Remodelling a Helical Minibinder on the N-Terminal Domain of a Dyella DsbC/G Protein

The target is the disulphide bond isomerase DsbC/G N-terminal domain-containing protein from Dyella, and the sequence shown may cover only one of its domains. The site studied here poses a mixed chemical problem. One edge is acidic, with Glu77 and Asp79 in a loop and Glu106 and Glu109 on a helix. Between them lie greasy and aromatic surfaces (Phe52, Val54, Leu97, Trp98, Trp113), a flat glycine stretch at Gly99 and Gly100, and a loop carrying Arg93 and Tyr94. A binder must satisfy charge, polarity and bulk within a small area.

Target sequence: MRRRNTMLHALTLFLAFSGAAAAASPTPCDGVDRHLTDSQKAQWAAPIAKQFGVAKVDVLQSFAYGHWRIVYAATHETDEVFLFYAGDPTTSRYVTLWGGAAMEDEEAEIRAWALKDAPGIPERLAACFAWHVSKHRDM

The binder is a 69-residue helical minibinder. In the starting model its helix 2 crosses the glycine stretch and the Leu97 strand, its helix 3 lies along Phe52 and Glu77, and the loop between them meets Arg93 and Tyr94.

Starting binder sequence: MYDVKNVTLEEFVEFFEEFEELKDSLSEEEREEYRRQLHKYIRALHARLYDKNPEDFAELFRLYKKLIN

Co-folded model of the target and the binder:
């Protein structure tokens, strides 16, 4: 009436490989596309400046997941802003924005804000934004 | 301070003017706290006004541009 536990040891080794992946220090931004090319900066600047109501913008960062993208921009007339898009910045308007400082202890509140004020935003992108902005101290 | 969910443009203007009156006498920490609160109001009002009330949006945005300094 004894079963051998050999198959449980094999599963444990597979889980150990999963643990090694966790040791790569994942962040809430894992899987969020942070690439931003000079072509994208050039393409998005004029449409974003028009949408925001300023003479020009410089596109500084991009955070993309699913169909959503957050664009961080210098507007030269306000604080630098995060603009929340449910689509392409050249063909759609941002649905909300974040400007100004975030405190380190506001991460959960900022995540909840993003989920509420950018309805349909993927949870991964909201979590990435909240972690990024609260640890960056955008002043 | 005003409830962010229900803040009106008029209440935001009143708070902005309070900050402008006091800011030279405030510590840097206190100024930073005022700016954080102003941004909370700006985000809430921007979301409500962006596509719905162009005159109020223009006034909000005019004040937002003053906040950079």
């Amino acid at each position: 009436m004894r079963r051998r536990n050999t198959m449980l040891h094999a599963l444990t080794l597979f889980l150990a490989f999963s643990g090694a992946a966790a040791a790569a220090s994942p962040t809430p931004c894992d899987g969020v596309d942070r690439h931003l090319t000079d072509s994208q900066k050039a393409q998005w600047a004029a449409p974003i400046a028009k949408q925001f109501g300023v003479a020009k913008v410089d596109v500084l960062q991009s955070f993309a997941y699913g169909h959503w993208r957050i664009v961080y921009a210098a507007t030269h007339e306000t604080d630098e802003v995060f603009l929340f898009y449910a689509g392409d910045p050249t063909t759609s308007r941002y649905v909300t924005l974040w400007g100004g400082a975030a405190m380190e202890d506001e991460e959960a509140e900022i995540r909840a804000w993003a989920l509420k004020d950018a309805p349909g935003i993927p949870e991964r992108l909201a979590a990435c934004f909240a972690w990024h902005v609260s640890k960056h101290r955008d002043m | 301070m005003y409830d962010v969910k229900n803040v009106t443009l008029e209440e935001f203007v009143e708070f902005f003017e309070e900050f402008e009156e006091l800011k030279d006498s405030l510590s840097e920490e206190e100024r930073e706290e005022y700016r954080r609160q102003l941004h909370k109001y700006i985000r809430a009002l921007h979301a409500r006004l962006y596509d719905k009330n162009p005159e109020d949006f223009a006034e909000l945005f005019r004040l937002y541009k003053k906040l950079i300094n």

Structures and binding outcomes alike are computed: stronger or weaker here reflects interface scores calculated on predicted models, not laboratory measurement. Each step applies a change to the best design so far and compares the two.

The first step is R36K, on helix 2 of the binder. Arg36 packs against the target's Met103 and forms a salt bridge with its Glu106. Computed for R36K: much weaker binding to the target. Lys36 keeps the salt bridge but loses the packing on Met103, so the likely cost is the contact surface that the larger arginine head group supplies. The starting design stays in place.

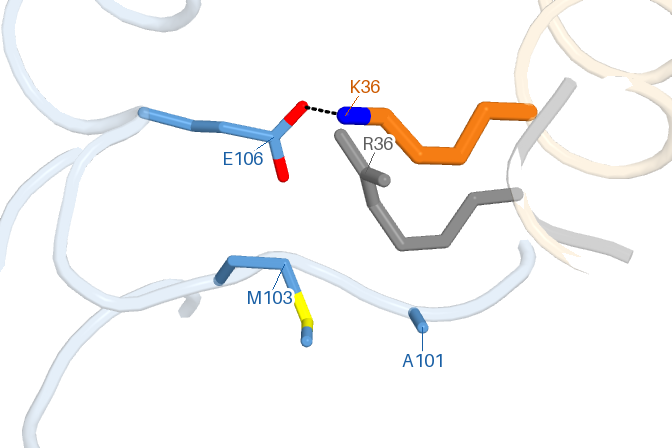
Close-up of R36K, with the old side chain in gray, the new one in orange and target residues Ala101, Met103 and Glu106 in blue. The close-ups each come from a single predicted structure, whose polar contacts are dashed; the text goes by what most predictions agree on, which may be fewer bonds.

The next step is I68Y, in the loop at the binder's C-terminal end. Ile68 rests on the target's Glu77 and Thr78. With the best design so far as the baseline, I68Y is predicted to keep affinity for the target about where it was. Tyr68 holds both contacts and adds Asp79, while the binder's His39 gains a hydrogen bond to the backbone of Gly99. The contacts do not explain why these additions bring no benefit. The change is not kept.

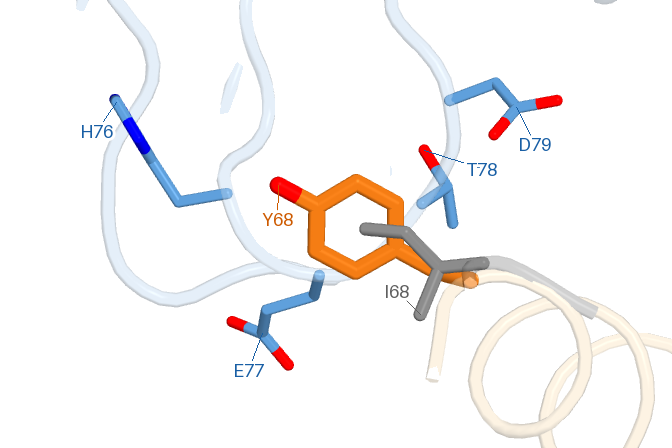
Close-up of I68Y with target residues His76, Glu77, Thr78 and Asp79.

Y50V falls in the loop after helix 2, where the binder's Tyr50 packs on the target's Arg93 and Tyr94. Predicted binding after Y50V is weaker. Val50 still meets Arg93 but no longer reaches Tyr94, which suggests that a small aliphatic side chain covers too little of this loop. Tyr50 remains.

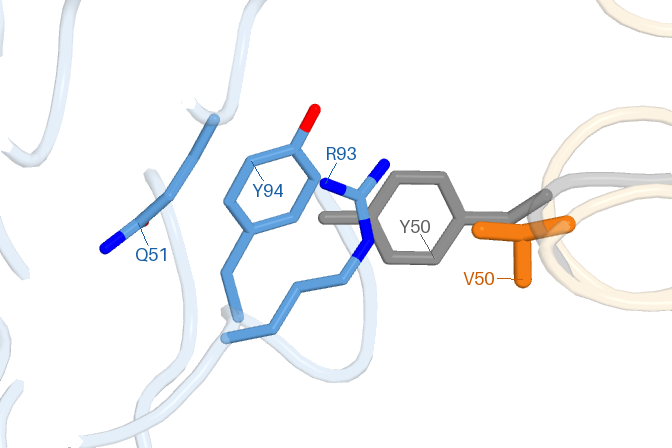
Close-up of Y50V with target residues Gln51, Arg93 and Tyr94.

H39N turns to the middle of helix 2. His39 hydrogen-bonds to the target's Asp79 and packs on Gly99 and Gly100. What H39N produces, where the target is concerned, is a prediction of much weaker binding. The modelled complex is too uncertain for new contacts to be read. Asparagine is polar but smaller and has no ring, so it probably cannot replace both halves of histidine's role. His39 stays.

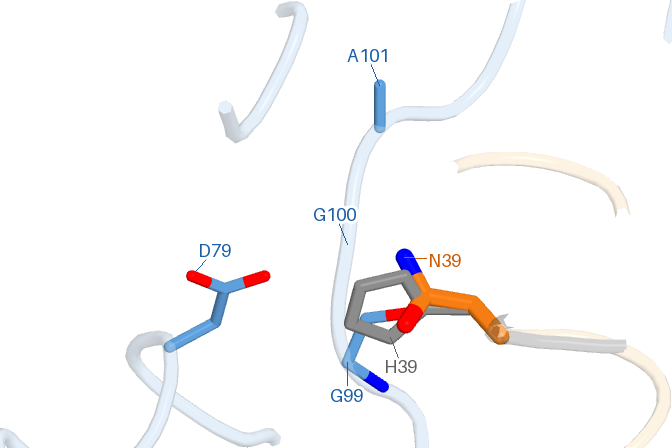
Close-up of H39N, the variant laid onto the earlier design's pose, with target residues Asp79, Gly99, Gly100 and Ala101.

H39F tests the same position with a ring that lacks polar atoms. The residue it replaces is still the His39 that bonds to the target's Asp79 and lies on its two glycines. Computed for H39F: much weaker binding to the target. Again the model gives no dependable placement. Phenylalanine keeps aromatic bulk but cannot hydrogen-bond through its side chain, a plausible handicap beside an aspartate. The best design so far is unchanged.

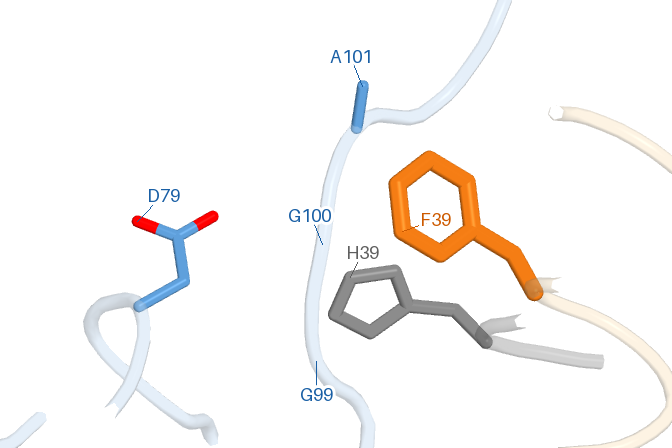
Close-up of H39F with target residues Asp79, Gly99, Gly100 and Ala101.

R36I returns to position 36, where the binder's Arg36 joins packing on Met103 to a salt bridge with Glu106. Against the best design so far, R36I is predicted to lower affinity for the target. Ile36 keeps Met103 and loses the salt bridge, as an uncharged side chain must. Elsewhere, the binder's Ile68 loses its contact with Glu77. The missing charge pair is a reasonable explanation, though the second loss may contribute. Arg36 is retained.

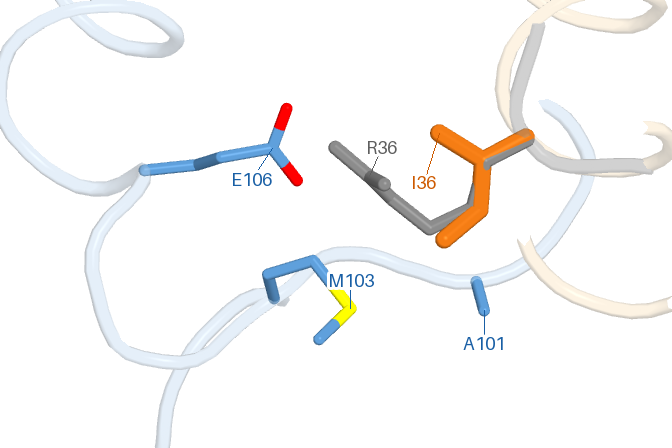
Close-up of R36I with target residues Ala101, Met103 and Glu106.

H39K puts a long, positively charged side chain where His39 bonds to Asp79 and packs on Gly99 and Gly100 of the target. Predicted binding after H39K is much weaker. No reliable arrangement of the complex emerges, even though lysine's charge is opposite to that of Asp79. Charge alone therefore seems not to replace a compact ring that is also polar. The histidine is kept.

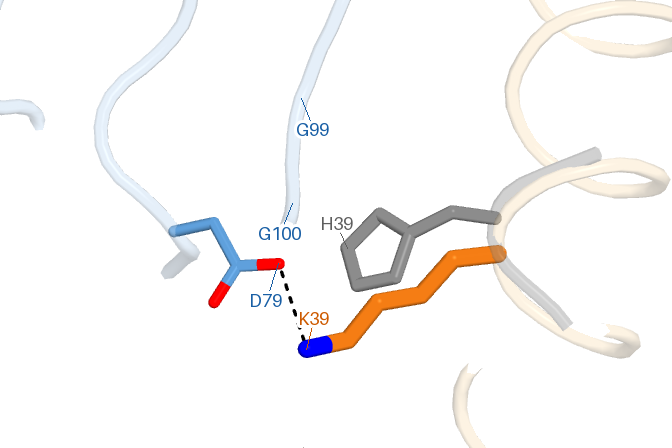
Close-up of H39K with target residues Asp79, Gly99 and Gly100.

R43Y lies one helical turn further along helix 2. Arg43 packs on the target's Leu97, Trp98 and Trp113. What R43Y produces is, by prediction, much weaker binding to the target. The position of the altered binder cannot be modelled with confidence. One possibility is that a bulky, rigid ring fits poorly where a long, flexible chain had lain. The change is set aside.

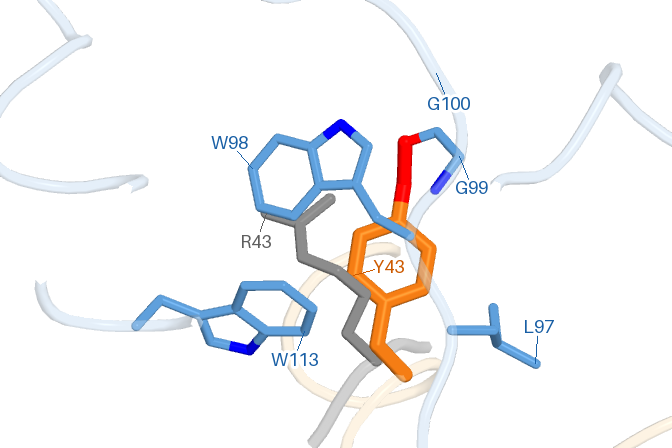
Close-up of R43Y with target residues Leu97, Trp98, Gly99, Gly100 and Trp113.

F61K is on helix 3, where the binder's Phe61 packs on Phe52, Gly53 and Val54 of the target. Computed for F61K: much weaker binding to the target. The contacts cannot be traced in a trustworthy model. Lysine brings a charge to a largely nonpolar patch and gives up the aromatic ring, a poor exchange on simple polarity grounds. Phe61 stays.

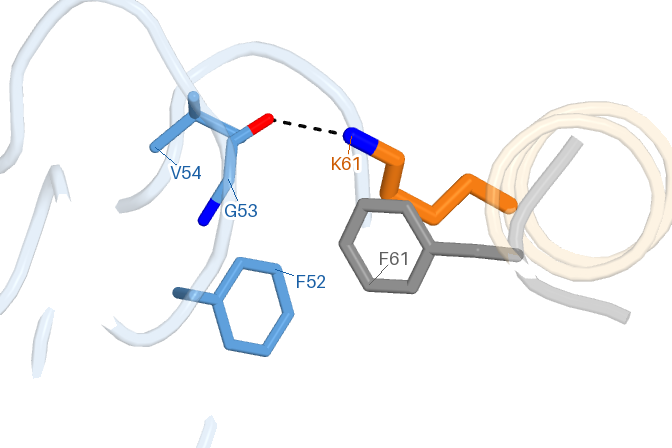
Close-up of F61K with target residues Phe52, Gly53 and Val54.

Y50W revisits the loop after helix 2, where the binder's Tyr50 packs on the target's Arg93 and Tyr94. With the best design so far as the baseline, Y50W is predicted to raise affinity for the target. Trp50 touches the same two residues. Elsewhere on the binder, Arg35 gains a salt bridge with Asp79, Arg36 gains packing on Ala101, and His39 gains packing on Asp79. Tryptophan's larger aromatic surface may steady this edge, though the new contacts all lie away from it. Y50W is carried forward, and later steps build on Trp50.

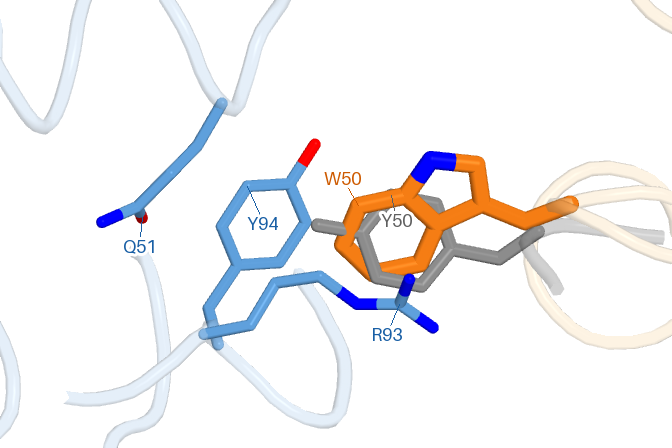
Close-up of Y50W with target residues Gln51, Arg93 and Tyr94.

Y64A trims a side chain on helix 3. Tyr64 packs on the target's Phe52 and Thr78. Predicted binding after Y64A is much weaker. The model no longer places the binder dependably. Alanine removes the whole aromatic ring, so the loss of buried surface is the likely cause. The design with Trp50 remains the best so far.

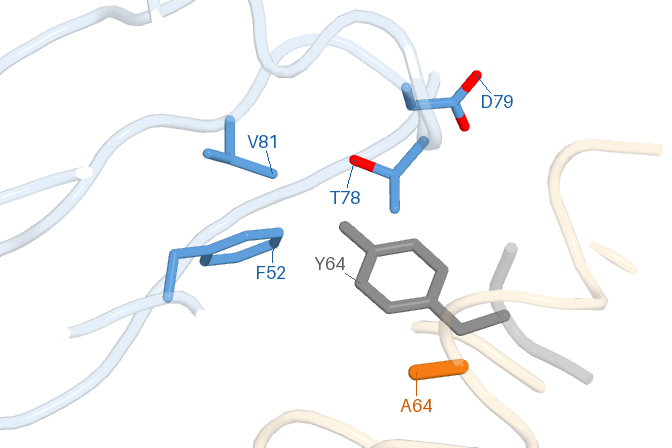
Close-up of Y64A with target residues Phe52, Thr78, Asp79 and Val81.

H46Y concerns the far part of helix 2, where the binder's His46 hydrogen-bonds to the target's Tyr94 and packs on Tyr94 and Leu97. What H46Y produces, where the target is concerned, is much weaker binding by computation. No firm pose is available to show new contacts. Tyrosine is also aromatic and able to hydrogen-bond, so its greater size is the likelier problem. His46 is kept.

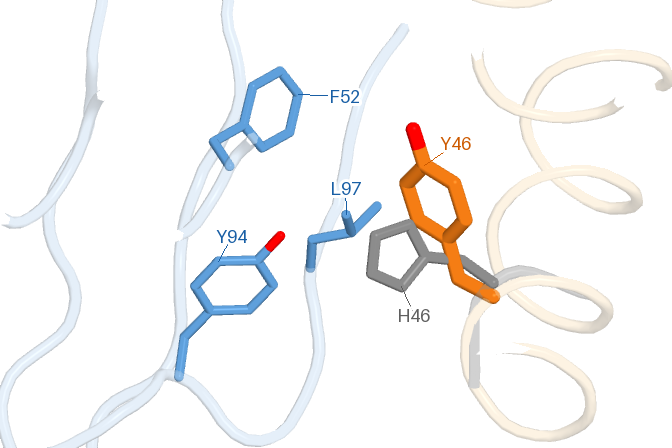
Close-up of H46Y, the variant laid onto the earlier design's pose, with target residues Phe52, Tyr94 and Leu97.

K5V changes a loop residue near the binder's N-terminus. Lys5 has no steady contact with the target. Computed for K5V: essentially unaltered binding to the target. Val5 makes no steady contact either, which fits a position at the margin of the interface. Lys5 stays.

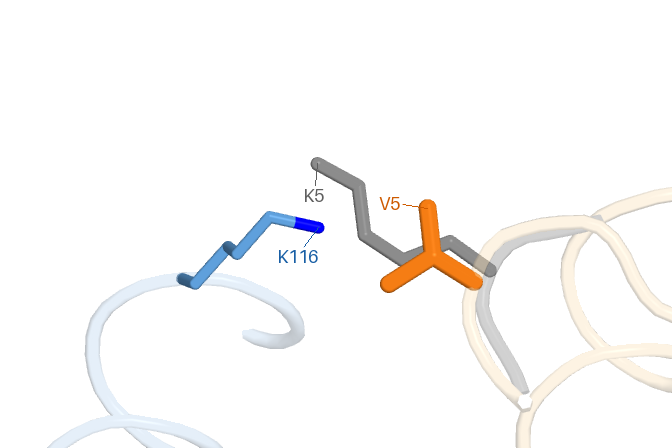
Close-up of K5V with target residue Lys116.

I68K goes back to the C-terminal loop, where the binder's Ile68 packs on Glu77 and Thr78 of the target. Against the best design so far, I68K is predicted to raise affinity for the target. Lys68 keeps both contacts and adds His76, while the backbone of the binder's Asn69 gains a hydrogen bond to Asp79. A positive charge suits this acidic neighbourhood, which probably helps. I68K is carried forward alongside Trp50.

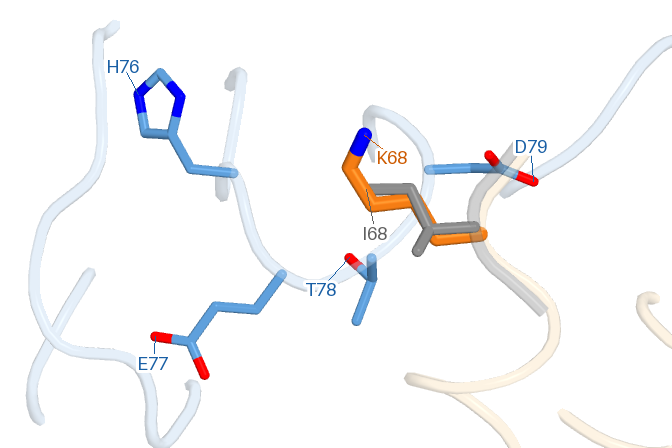
Close-up of I68K with target residues His76, Glu77, Thr78 and Asp79.

K65R keeps the charge but alters the shape of a helix 3 residue. Lys65 packs on the target's Glu77 and forms a salt bridge with it. Predicted binding after K65R is weaker. Arg65 retains the salt bridge and gains a hydrogen bond to the backbone of Gly53, but loses its packing on Glu77. In the binder's loop, Trp50 loses Tyr94 and Asp51 loses its salt bridge with Arg93. Since the charge is unchanged, those losses are the more likely reason. Lys65 remains.

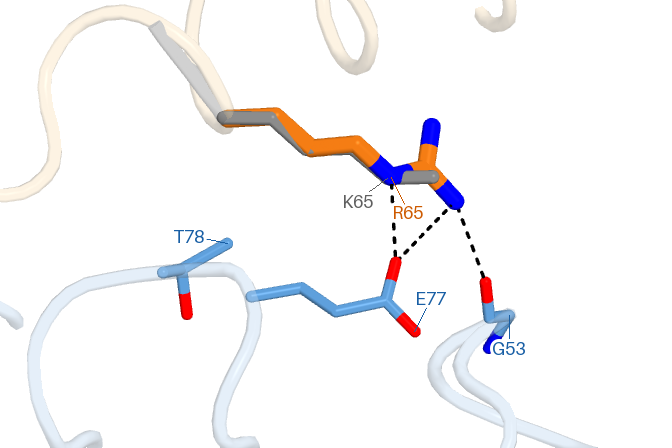
Close-up of K65R with target residues Gly53, Glu77 and Thr78.

H46V tries a small nonpolar side chain in place of the His46 that bonds to the target's Tyr94 and packs on Tyr94 and Leu97. What H46V produces is, by prediction, much weaker binding to the target. The complex cannot be placed with any certainty. Valine has neither a ring nor a side chain able to hydrogen-bond, so it probably abandons much of what histidine offers. The best design so far stands.

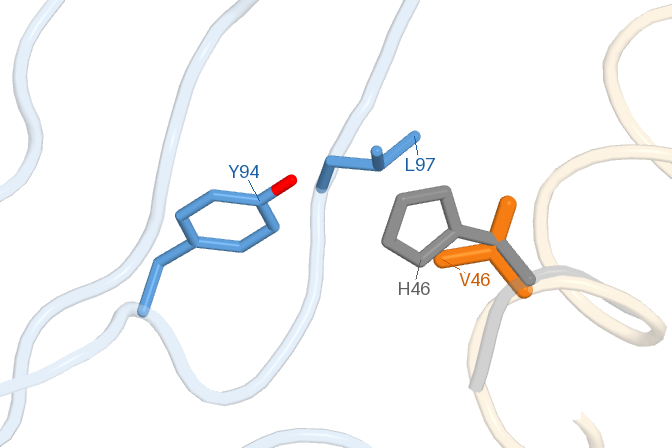
Close-up of H46V, the variant laid onto the earlier design's pose, with target residues Tyr94 and Leu97.

K68E reverses the charge in the C-terminal loop. Lys68 packs on the target's His76, Glu77 and Thr78. Computed for K68E: much weaker binding to the target. Glu68 meets Thr78 and Asp79, setting like charges close together. The binder's Lys65 gains a hydrogen bond to the backbone of Gly53, but Trp50 loses Tyr94, Asp51 loses its salt bridge with Arg93, and Phe61 loses Val54. Repulsion from the acidic loop is the probable origin. Lys68 is kept.

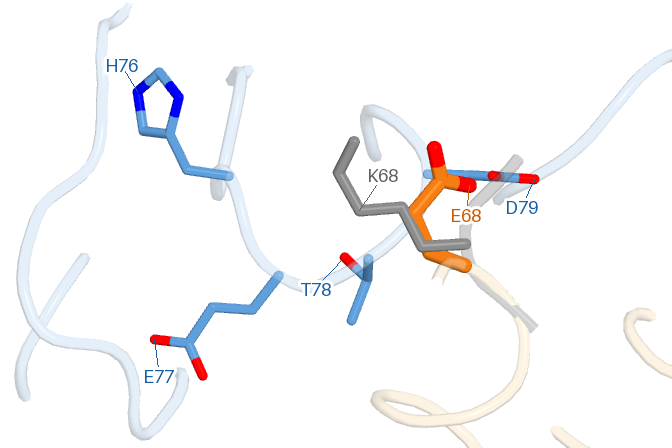
Close-up of K68E with target residues His76, Glu77, Thr78 and Asp79.

R36I is now tried on the design that carries Trp50 and Lys68. Here the binder's Arg36 packs on Met103 but no longer forms the salt bridge with Glu106. With this design as the baseline, R36I is predicted to keep affinity for the target nearly level. Ile36 packs on Met103 and also on Ala101. With no salt bridge left to lose, a nonpolar side chain plausibly serves as well as arginine. Arg36 stays.

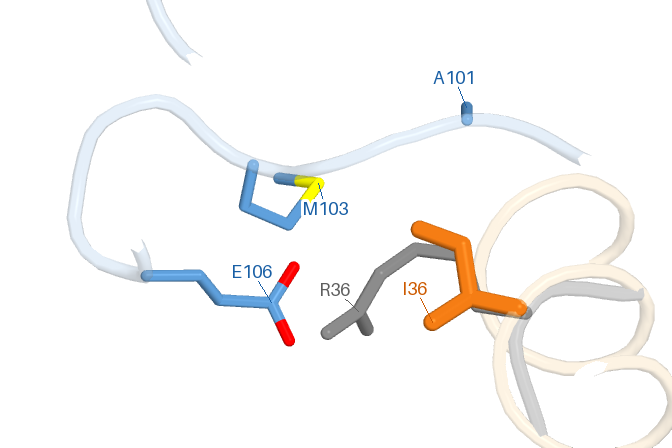
Close-up of R36I with target residues Ala101, Met103 and Glu106.

R43Q removes a charge from helix 2. In the current design Arg43 packs on the target's Leu97, Trp98 and Trp113 and hydrogen-bonds to the backbone of Gly99. Predicted binding after R43Q is about the same. Gln43 keeps Leu97, Trp98 and the hydrogen bond but loses Trp113, and the binder's His39 loses its own hydrogen bond to the backbone of Gly99. Glutamine is flexible and polar too, which may be why the full charge is not missed. The change is not adopted.

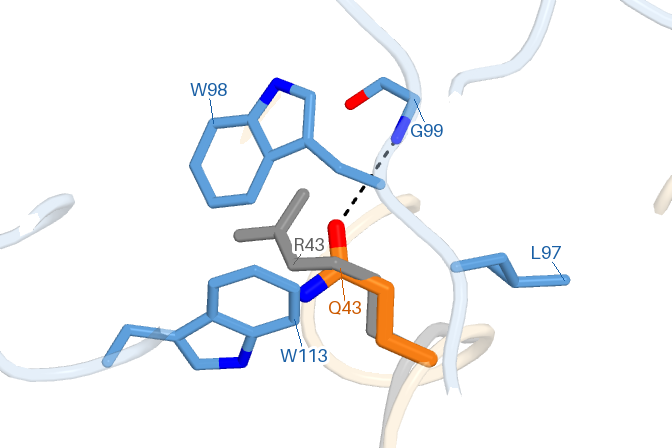
Close-up of R43Q with target residues Leu97, Trp98, Gly99 and Trp113.

The best design overall is therefore the starting binder with Y50W + I68K, and its predicted binding is far stronger than that of the start.

Final binder sequence: MYDVKNVTLEEFVEFFEEFEELKDSLSEEEREEYRRQLHKYIRALHARLWDKNPEDFAELFRLYKKLKN

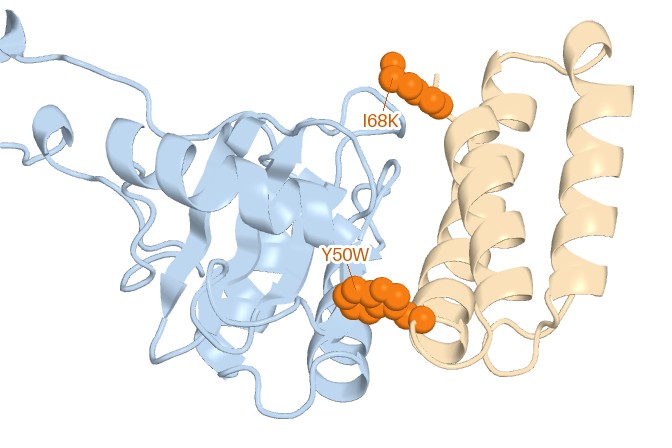
The whole final complex, with the target in pale blue, the binder in pale orange and the side chains that differ from the start as orange spheres.

Taken together, the predictions favor a binder that matches each part of this target with its own kind of side chain. On helix 2, positions 39 and 46 look least forgiving. Histidine is favored at both: at 39 to bond with Asp79 and lie on the glycines, at 46 to bond with Tyr94 and pack on Leu97. Polarity, a ring or a charge alone does not suffice at 39, and neither a larger ring nor a small aliphatic group serves at 46. Position 43 favors a long, flexible, polar side chain along Leu97 and Trp98; glutamine does about as well as arginine, and tyrosine is best avoided.

On helix 3, the predictions favor phenylalanine at 61 against Phe52 and Val54, and tyrosine at 64 against Phe52 and Thr78. A charge at 61 or a cut to alanine at 64 is costly. Lysine is preferred to arginine at 65, opposite Glu77, although both keep the salt bridge.

In the loops, position 50 favors a broad aromatic side chain over Arg93 and Tyr94, tryptophan above tyrosine and both above valine. Position 68 favors lysine beside the acidic loop; isoleucine and tyrosine are tolerable, and glutamate is to be avoided. Position 36 depends on its surroundings: packing on Met103 appears to matter throughout, while the charge counts only where the salt bridge with Glu106 exists. Position 5 seems free to vary. Arg35, Lys40 and Asp51 form salt bridges with Asp79, Glu109 and Arg93 in the final model, but none has been varied, so their importance remains open.